The target was a bacterial Hpt domain protein: MNFNEMAETIGLDEQDFREMAELFVSVGVADLDKLREAYANRNCQGVVMSAHSLKGASANLGFNDIYEIARRVEADARAQKLDGAGEAIGELERKLAGISAALGHH

The starting binder was a nanobody, numbered sequentially along its chain: EVQLQASGGGLVQAGGSLRLSCAASRSLLRFGTMGWYRQAPGKQRELVASINLPGITDYPDSVKGRFAISRDNAENTVYLQMNSLKPEDTAVYYCNTENLRRNEFWGQGTQVTVSS

All structures and effects on binding reported here came from computation, not experiment.

## Design 1: R30Y

R30Y replaced an arginine in the binder's CDR1 that only grazed target M20. The design was predicted to bind better, and the substitution was kept. Y30 made no steady contact itself, but binder L28 now lay against target E19 and M20, so the tyrosine may have helped indirectly by repositioning the loop.

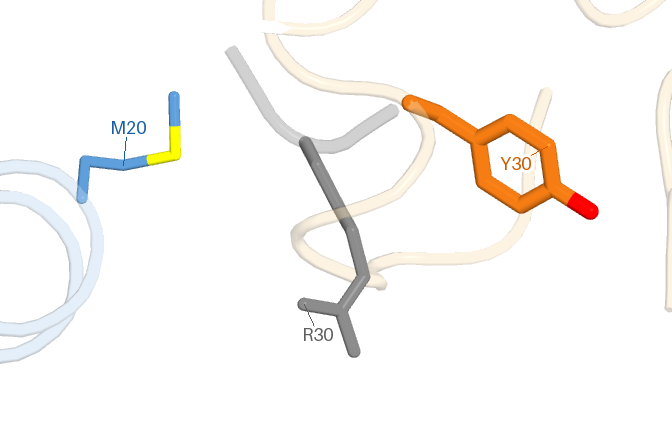
R30Y near target M20, with the old side chain in gray, the new one in orange and the target in blue. In every panel, a dashed line is a polar contact in that particular model; a bond that most other predictions lack is treated as absent in the text.

## Design 2: P54T

In CDR2, P54T changed a proline that rested on target I10 and N60. Predicted binding was far worse, and the proline stayed. No reliable pose emerged, so there were no contacts to explain the loss.

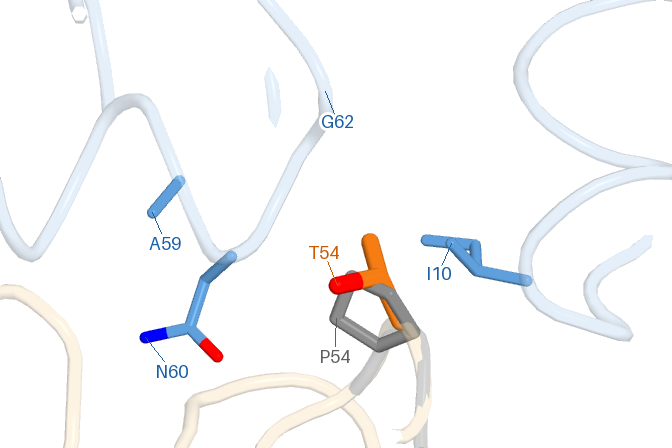
P54T with target I10, A59, N60 and G62.

## Design 3: F31A, R102E and N103E

F31A removed a ring packed against target L12 and M20. In CDR3, R102E replaced an arginine that brushed target H52 and S53, and N103E changed a residue with no steady contact. Together they were predicted to bind better, giving a new best design so far.

E102 hydrogen-bonded to target S53, whose hydroxyl suits a carboxylate, while E103 remained free. A31 scarcely reached M20, but binder Y30 took over from L28 on target E19 and M20 and also met L23. Binder L53 lost target I10. Either the new bond or extra room for Y30 could have accounted for the gain.

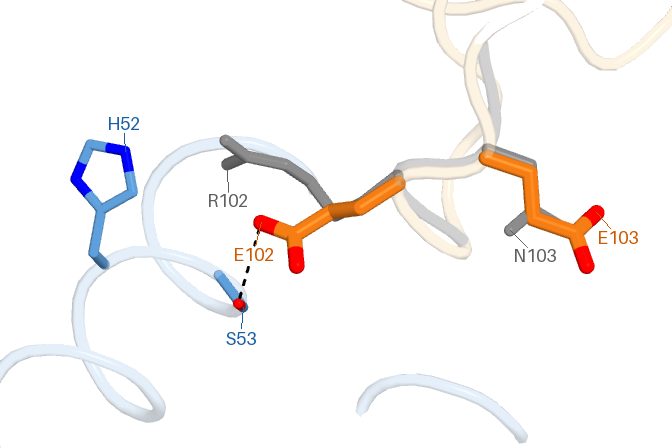
R102E and N103E with target H52 and S53.

## Design 4: Y30W, N52I and L53P

Y30W enlarged the ring lying on target E19, M20 and L23. N52I changed a residue lightly touching target A59 and N60, and L53P one that packed against N60 and made a backbone hydrogen bond to it. The design was predicted to bind far worse and was discarded. It could not be placed with confidence. Proline lacks an amide hydrogen and constrains the backbone, so it may have disrupted the bond to N60, although the other substitutions could also have been responsible.

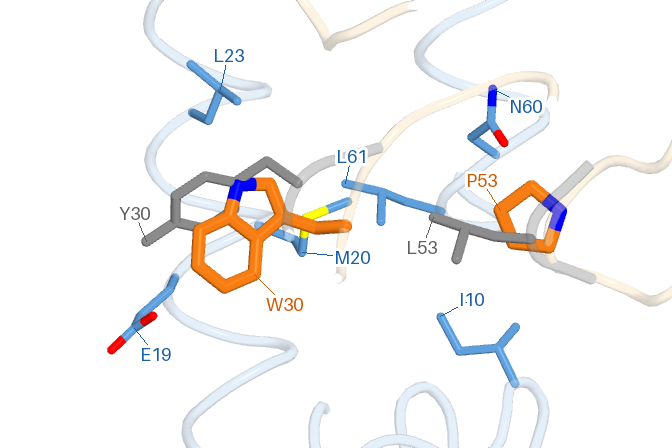
Y30W and L53P, laid onto the earlier pose, with target I10, E19, M20, L23, N60 and L61.

## Design 5: Y30V and G32R

Y30V shortened the side chain covering target E19, M20 and L23, and G32R replaced a glycine that just reached target N60. This pair was predicted to bind worse and was not retained. V30 held only M20, and R32 merely skimmed target A57 and N60. Binder L53 regained target I10, but P54 lost it, and L100 lost N60. A smaller packing surface and poorly accommodated bulk were both plausible causes.

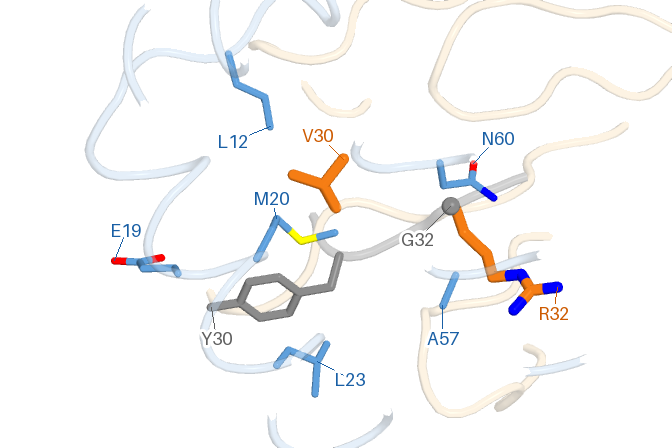
Y30V and G32R with target L12, E19, M20, L23, A57 and N60.

## Design 6: N52S, L53F and L100S

N52S and L53F altered the two CDR2 residues beside target N60, while L100S replaced a CDR3 leucine nestled among target M20, L23, F24, A57 and N60. Predicted to bind far worse, the design was set aside. It had no dependable pose. A small polar serine would probably cover that largely hydrophobic patch poorly, though its effect was not isolated.

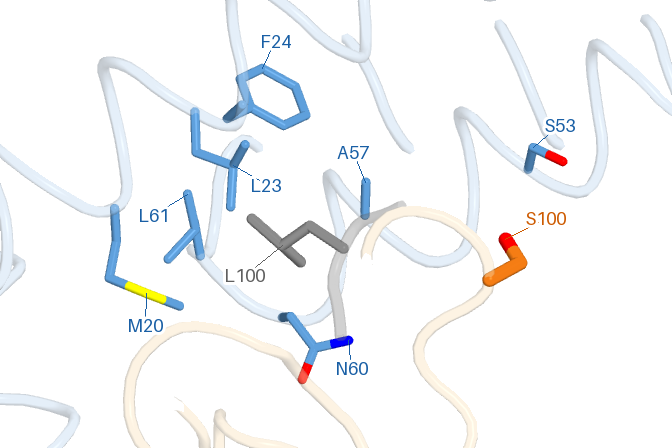
L100S, laid onto the earlier pose, with target M20, L23, F24, S53, A57, N60 and L61.

## Design 7: L53A

L53A trimmed the leucine that met target N60 through packing and a backbone hydrogen bond. The alanine version was predicted to bind worse, so leucine remained. A53 preserved both interactions, but binder L100 lost N60, and Y30 moved from target E19 and L23 to L12. The leucine's bulk may therefore have helped seat the neighboring loops.

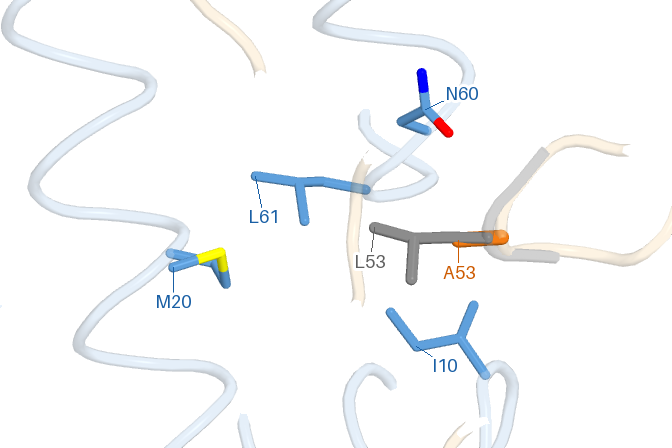
L53A with target I10, M20, N60 and L61.

## Design 8: P54T and E104Q

P54T again replaced the proline on target I10 and N60, now alongside E104Q at a CDR3 position without steady contact. The design was predicted to bind better, and both substitutions were carried forward.

T54 kept the packing and added a hydrogen bond to the backbone of target A59, which a proline side chain cannot make. Q104 stayed off the target. The bond may have helped, but since P54T had been strongly unfavorable in design 2, any benefit apparently depended on E104Q or the substitutions from design 3.

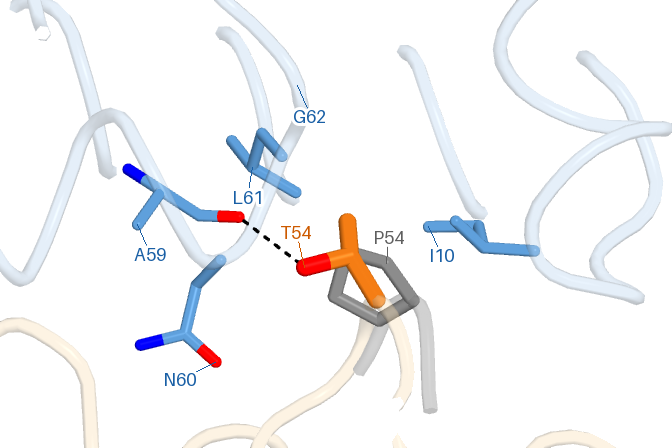
P54T with target I10, A59, N60, L61 and G62.

## Design 9: N52K and L100G

N52K put a long, charged side chain where asparagine had grazed target A59 and N60, and L100G removed the leucine contacting target M20, L23, F24, A57 and N60. The result was predicted to bind far worse, and neither substitution was kept. Its placement was uncertain. As in design 6, an uncovered hydrophobic patch was a likely cause, but both designs also changed N52.

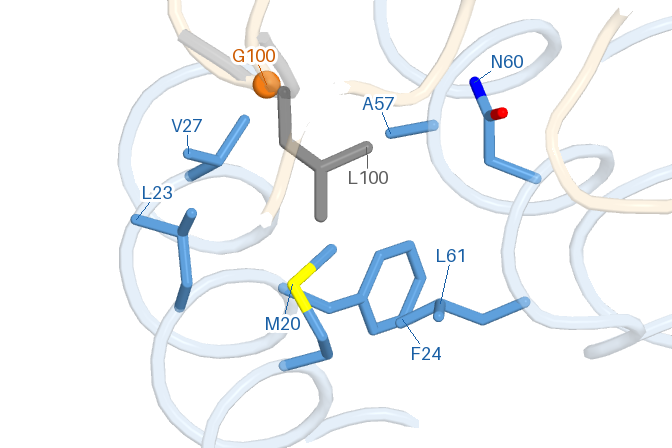
L100G, laid onto the earlier pose, with target M20, L23, F24, V27, A57, N60 and L61.

## Design 10: T33L and R101M

T33L changed a CDR1 threonine in slight contact with target N60, and R101M an arginine lying against target L23. This design was predicted to bind far worse and was dropped. M101 still packed against L23, but L33 had no steady contact, and binder T54 lost its bond to target A59. The larger, nonpolar leucine may have disturbed the fit around N60, although R101M could have contributed.

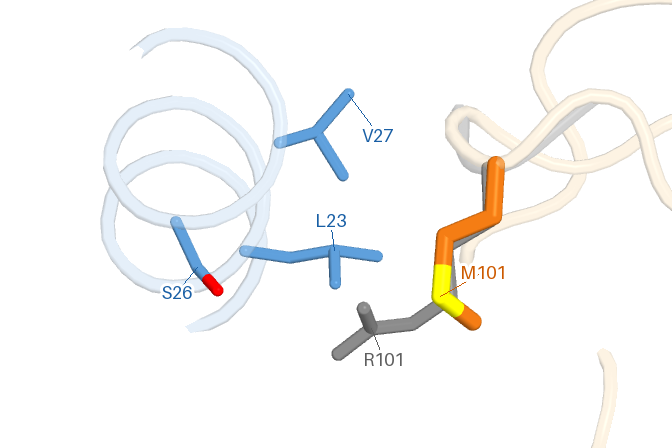
R101M with target L23, S26 and V27.

## Design 11: T33G

T33G alone removed the side chain that brushed target N60. The prediction was for far worse binding, and threonine was retained. No convincing pose was found. T33 seemed to matter more than its light contact implied, perhaps because its small, branched, polar side chain supported the loop beside N60.

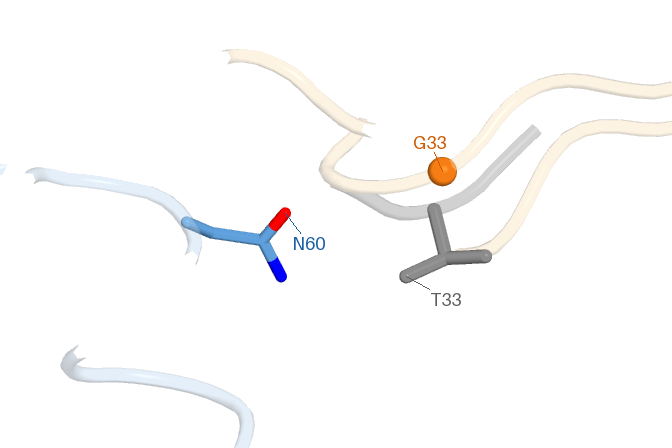
T33G with target N60.

## Design 12: G32Q and R101Q

G32Q and R101Q placed glutamines at the glycine bordering target N60 and the arginine resting on target L23. They were predicted to make the nanobody bind far worse and were not adopted. Q32 packed against N60 and hydrogen-bonded to it, while Q101 shifted to target V27. However, binder T54 lost target I10 and its bond to A59, and L100 lost N60. The new interactions appeared to displace more valuable ones.

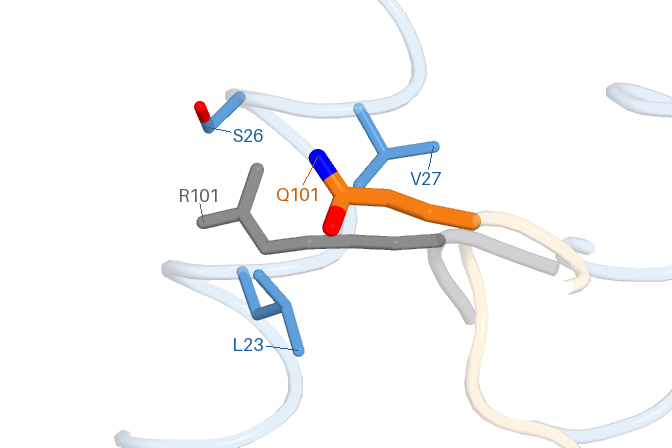
R101Q with target L23, S26 and V27.

## Design 13: L29Y

L29Y replaced a CDR1 leucine that had no lasting contact with the target. The design was predicted to bind better and became the best design so far.

Y29 did not engage the target either. Its neighbor Y30, however, now packed against target L12 and hydrogen-bonded to the backbone of G11, and binder T33 bonded to target N60. Packing was lost between binder T54 and N60, and between binder R101 and target L23. The substitution probably acted by resettling CDR1 so that its polar groups found partners.

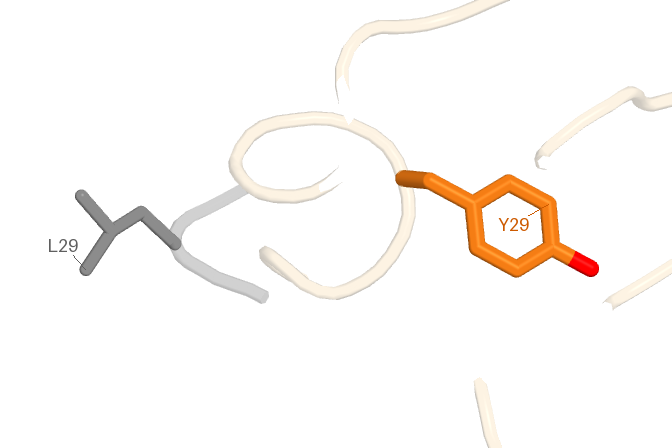
L29Y, with the old binder laid onto the new pose and no target residue close enough to draw.

## Design 14: R26G

R26G removed a CDR1 arginine that formed a salt bridge with target D16. Predicted binding was essentially unchanged, and R26 stayed. G26 made no steady contact, binder Y30 lost its bond to target G11 and its packing on L12, and L53 lost target I10. Meanwhile binder L28 settled onto target D16, E19 and M20, which may have offset those losses.

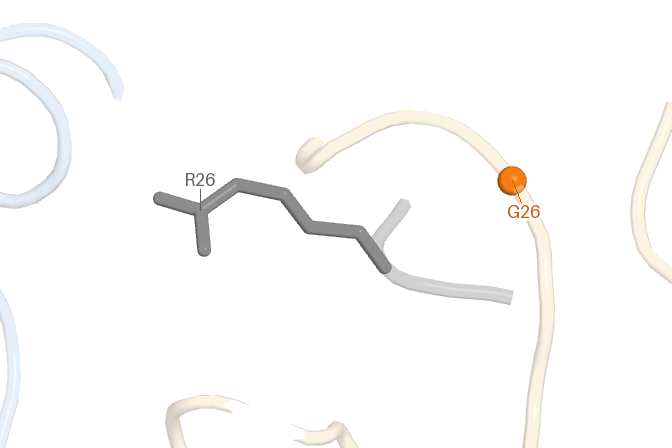
R26G, with the old binder laid onto the new pose and no target residue near enough to show.

## Design 15: Y30H and G32E

Y30H replaced the tyrosine that lay on target G11 and L12 and bonded to the G11 backbone, while G32E added a carboxylate where glycine had skimmed target N60. The combination was predicted to bind far worse and was rejected.

H30 bonded to target D16 and packed against D16 and M20. Binder E32 and N52 bonded to target N60, whereas T33 and L53 lost their bonds to it. T54 traded target I10 for N60, and R101 regained target L23. As in design 12, a side chain at position 32 may have upset the arrangement around N60, though losing the tyrosine could also have mattered.

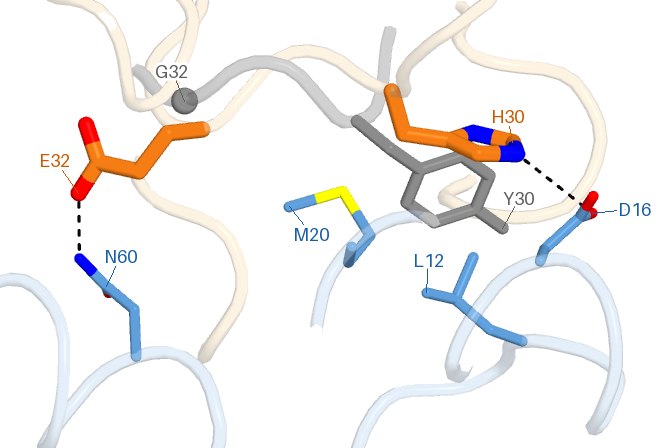
Y30H and G32E, with the old binder laid onto the new pose, beside target L12, D16, M20 and N60.

## Design 16: Y30F, L100S and E102S

Y30F took the hydroxyl from the tyrosine bonded to target G11. L100S replaced the leucine on target M20, L23, F24, A57 and N60, and E102S shortened the glutamate bonded to target S53. Far worse binding was predicted, and none was kept. The complex could not be modelled reliably, plausibly because hydrophobic packing and hydrogen bonding were weakened together.

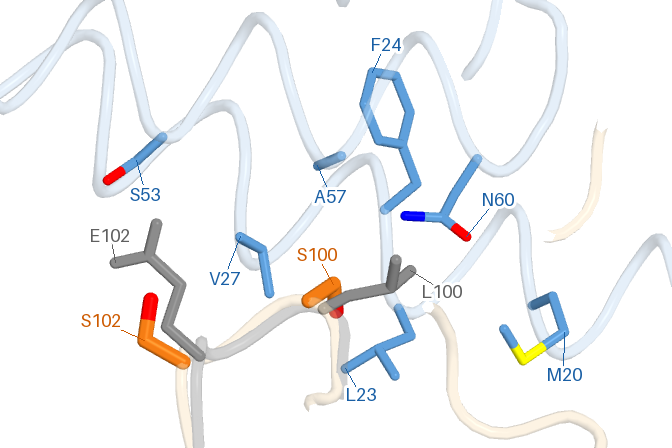
L100S and E102S, laid onto the earlier pose, with target M20, L23, F24, V27, S53, A57 and N60.

## What the predictions favored

Design 13 was the best overall, carrying L29Y, R30Y, F31A, P54T, R102E, N103E and E104Q. It was predicted to bind far better than the starting nanobody, with a confidently modelled interface.

Its sequence was: EVQLQASGGGLVQAGGSLRLSCAASRSLYYAGTMGWYRQAPGKQRELVASINLTGITDYPDSVKGRFAISRDNAENTVYLQMNSLKPEDTAVYYCNTENLREEQFWGQGTQVTVSS

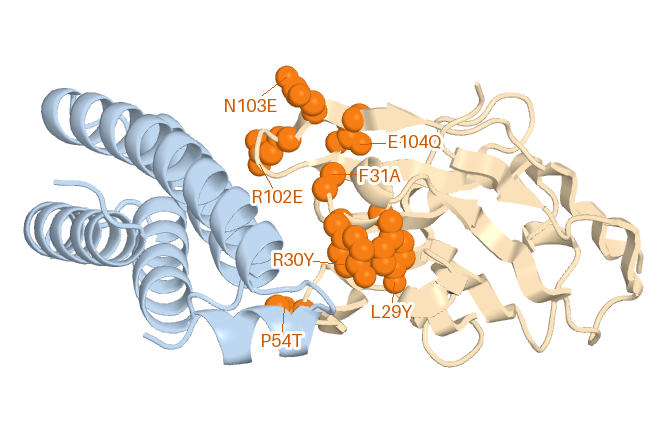
The final complex, with the target in pale blue, the binder in pale orange and side chains that differ from the start as orange spheres.

The predictions favored a hydrophobic leucine at binder position 100, covering target M20, L23, F24 and A57. Around target N60 they favored a small polar T33, an unchanged N52, and a bulky L53 that supplied a backbone hydrogen bond and also reached target I10. T54, bonded to the target A59 backbone, was favored only in the later sequence context. Binder Y30 offered a ring and a hydroxyl near target G11 and L12, apparently aided by Y29, and E102 offered a hydrogen-bond acceptor to target S53. The salt bridge from binder R26 appeared dispensable.

The predictions argued against reducing binder T33 to glycine or L53 to alanine. Less certainly, because these changes always came with others, they also disfavored shrinking L100, adding a long side chain at G32, and replacing Y30, N52 or R101. Overall, they favored covering the target's hydrophobic patch and preserving the fit around N60 over crowding that residue with further partners.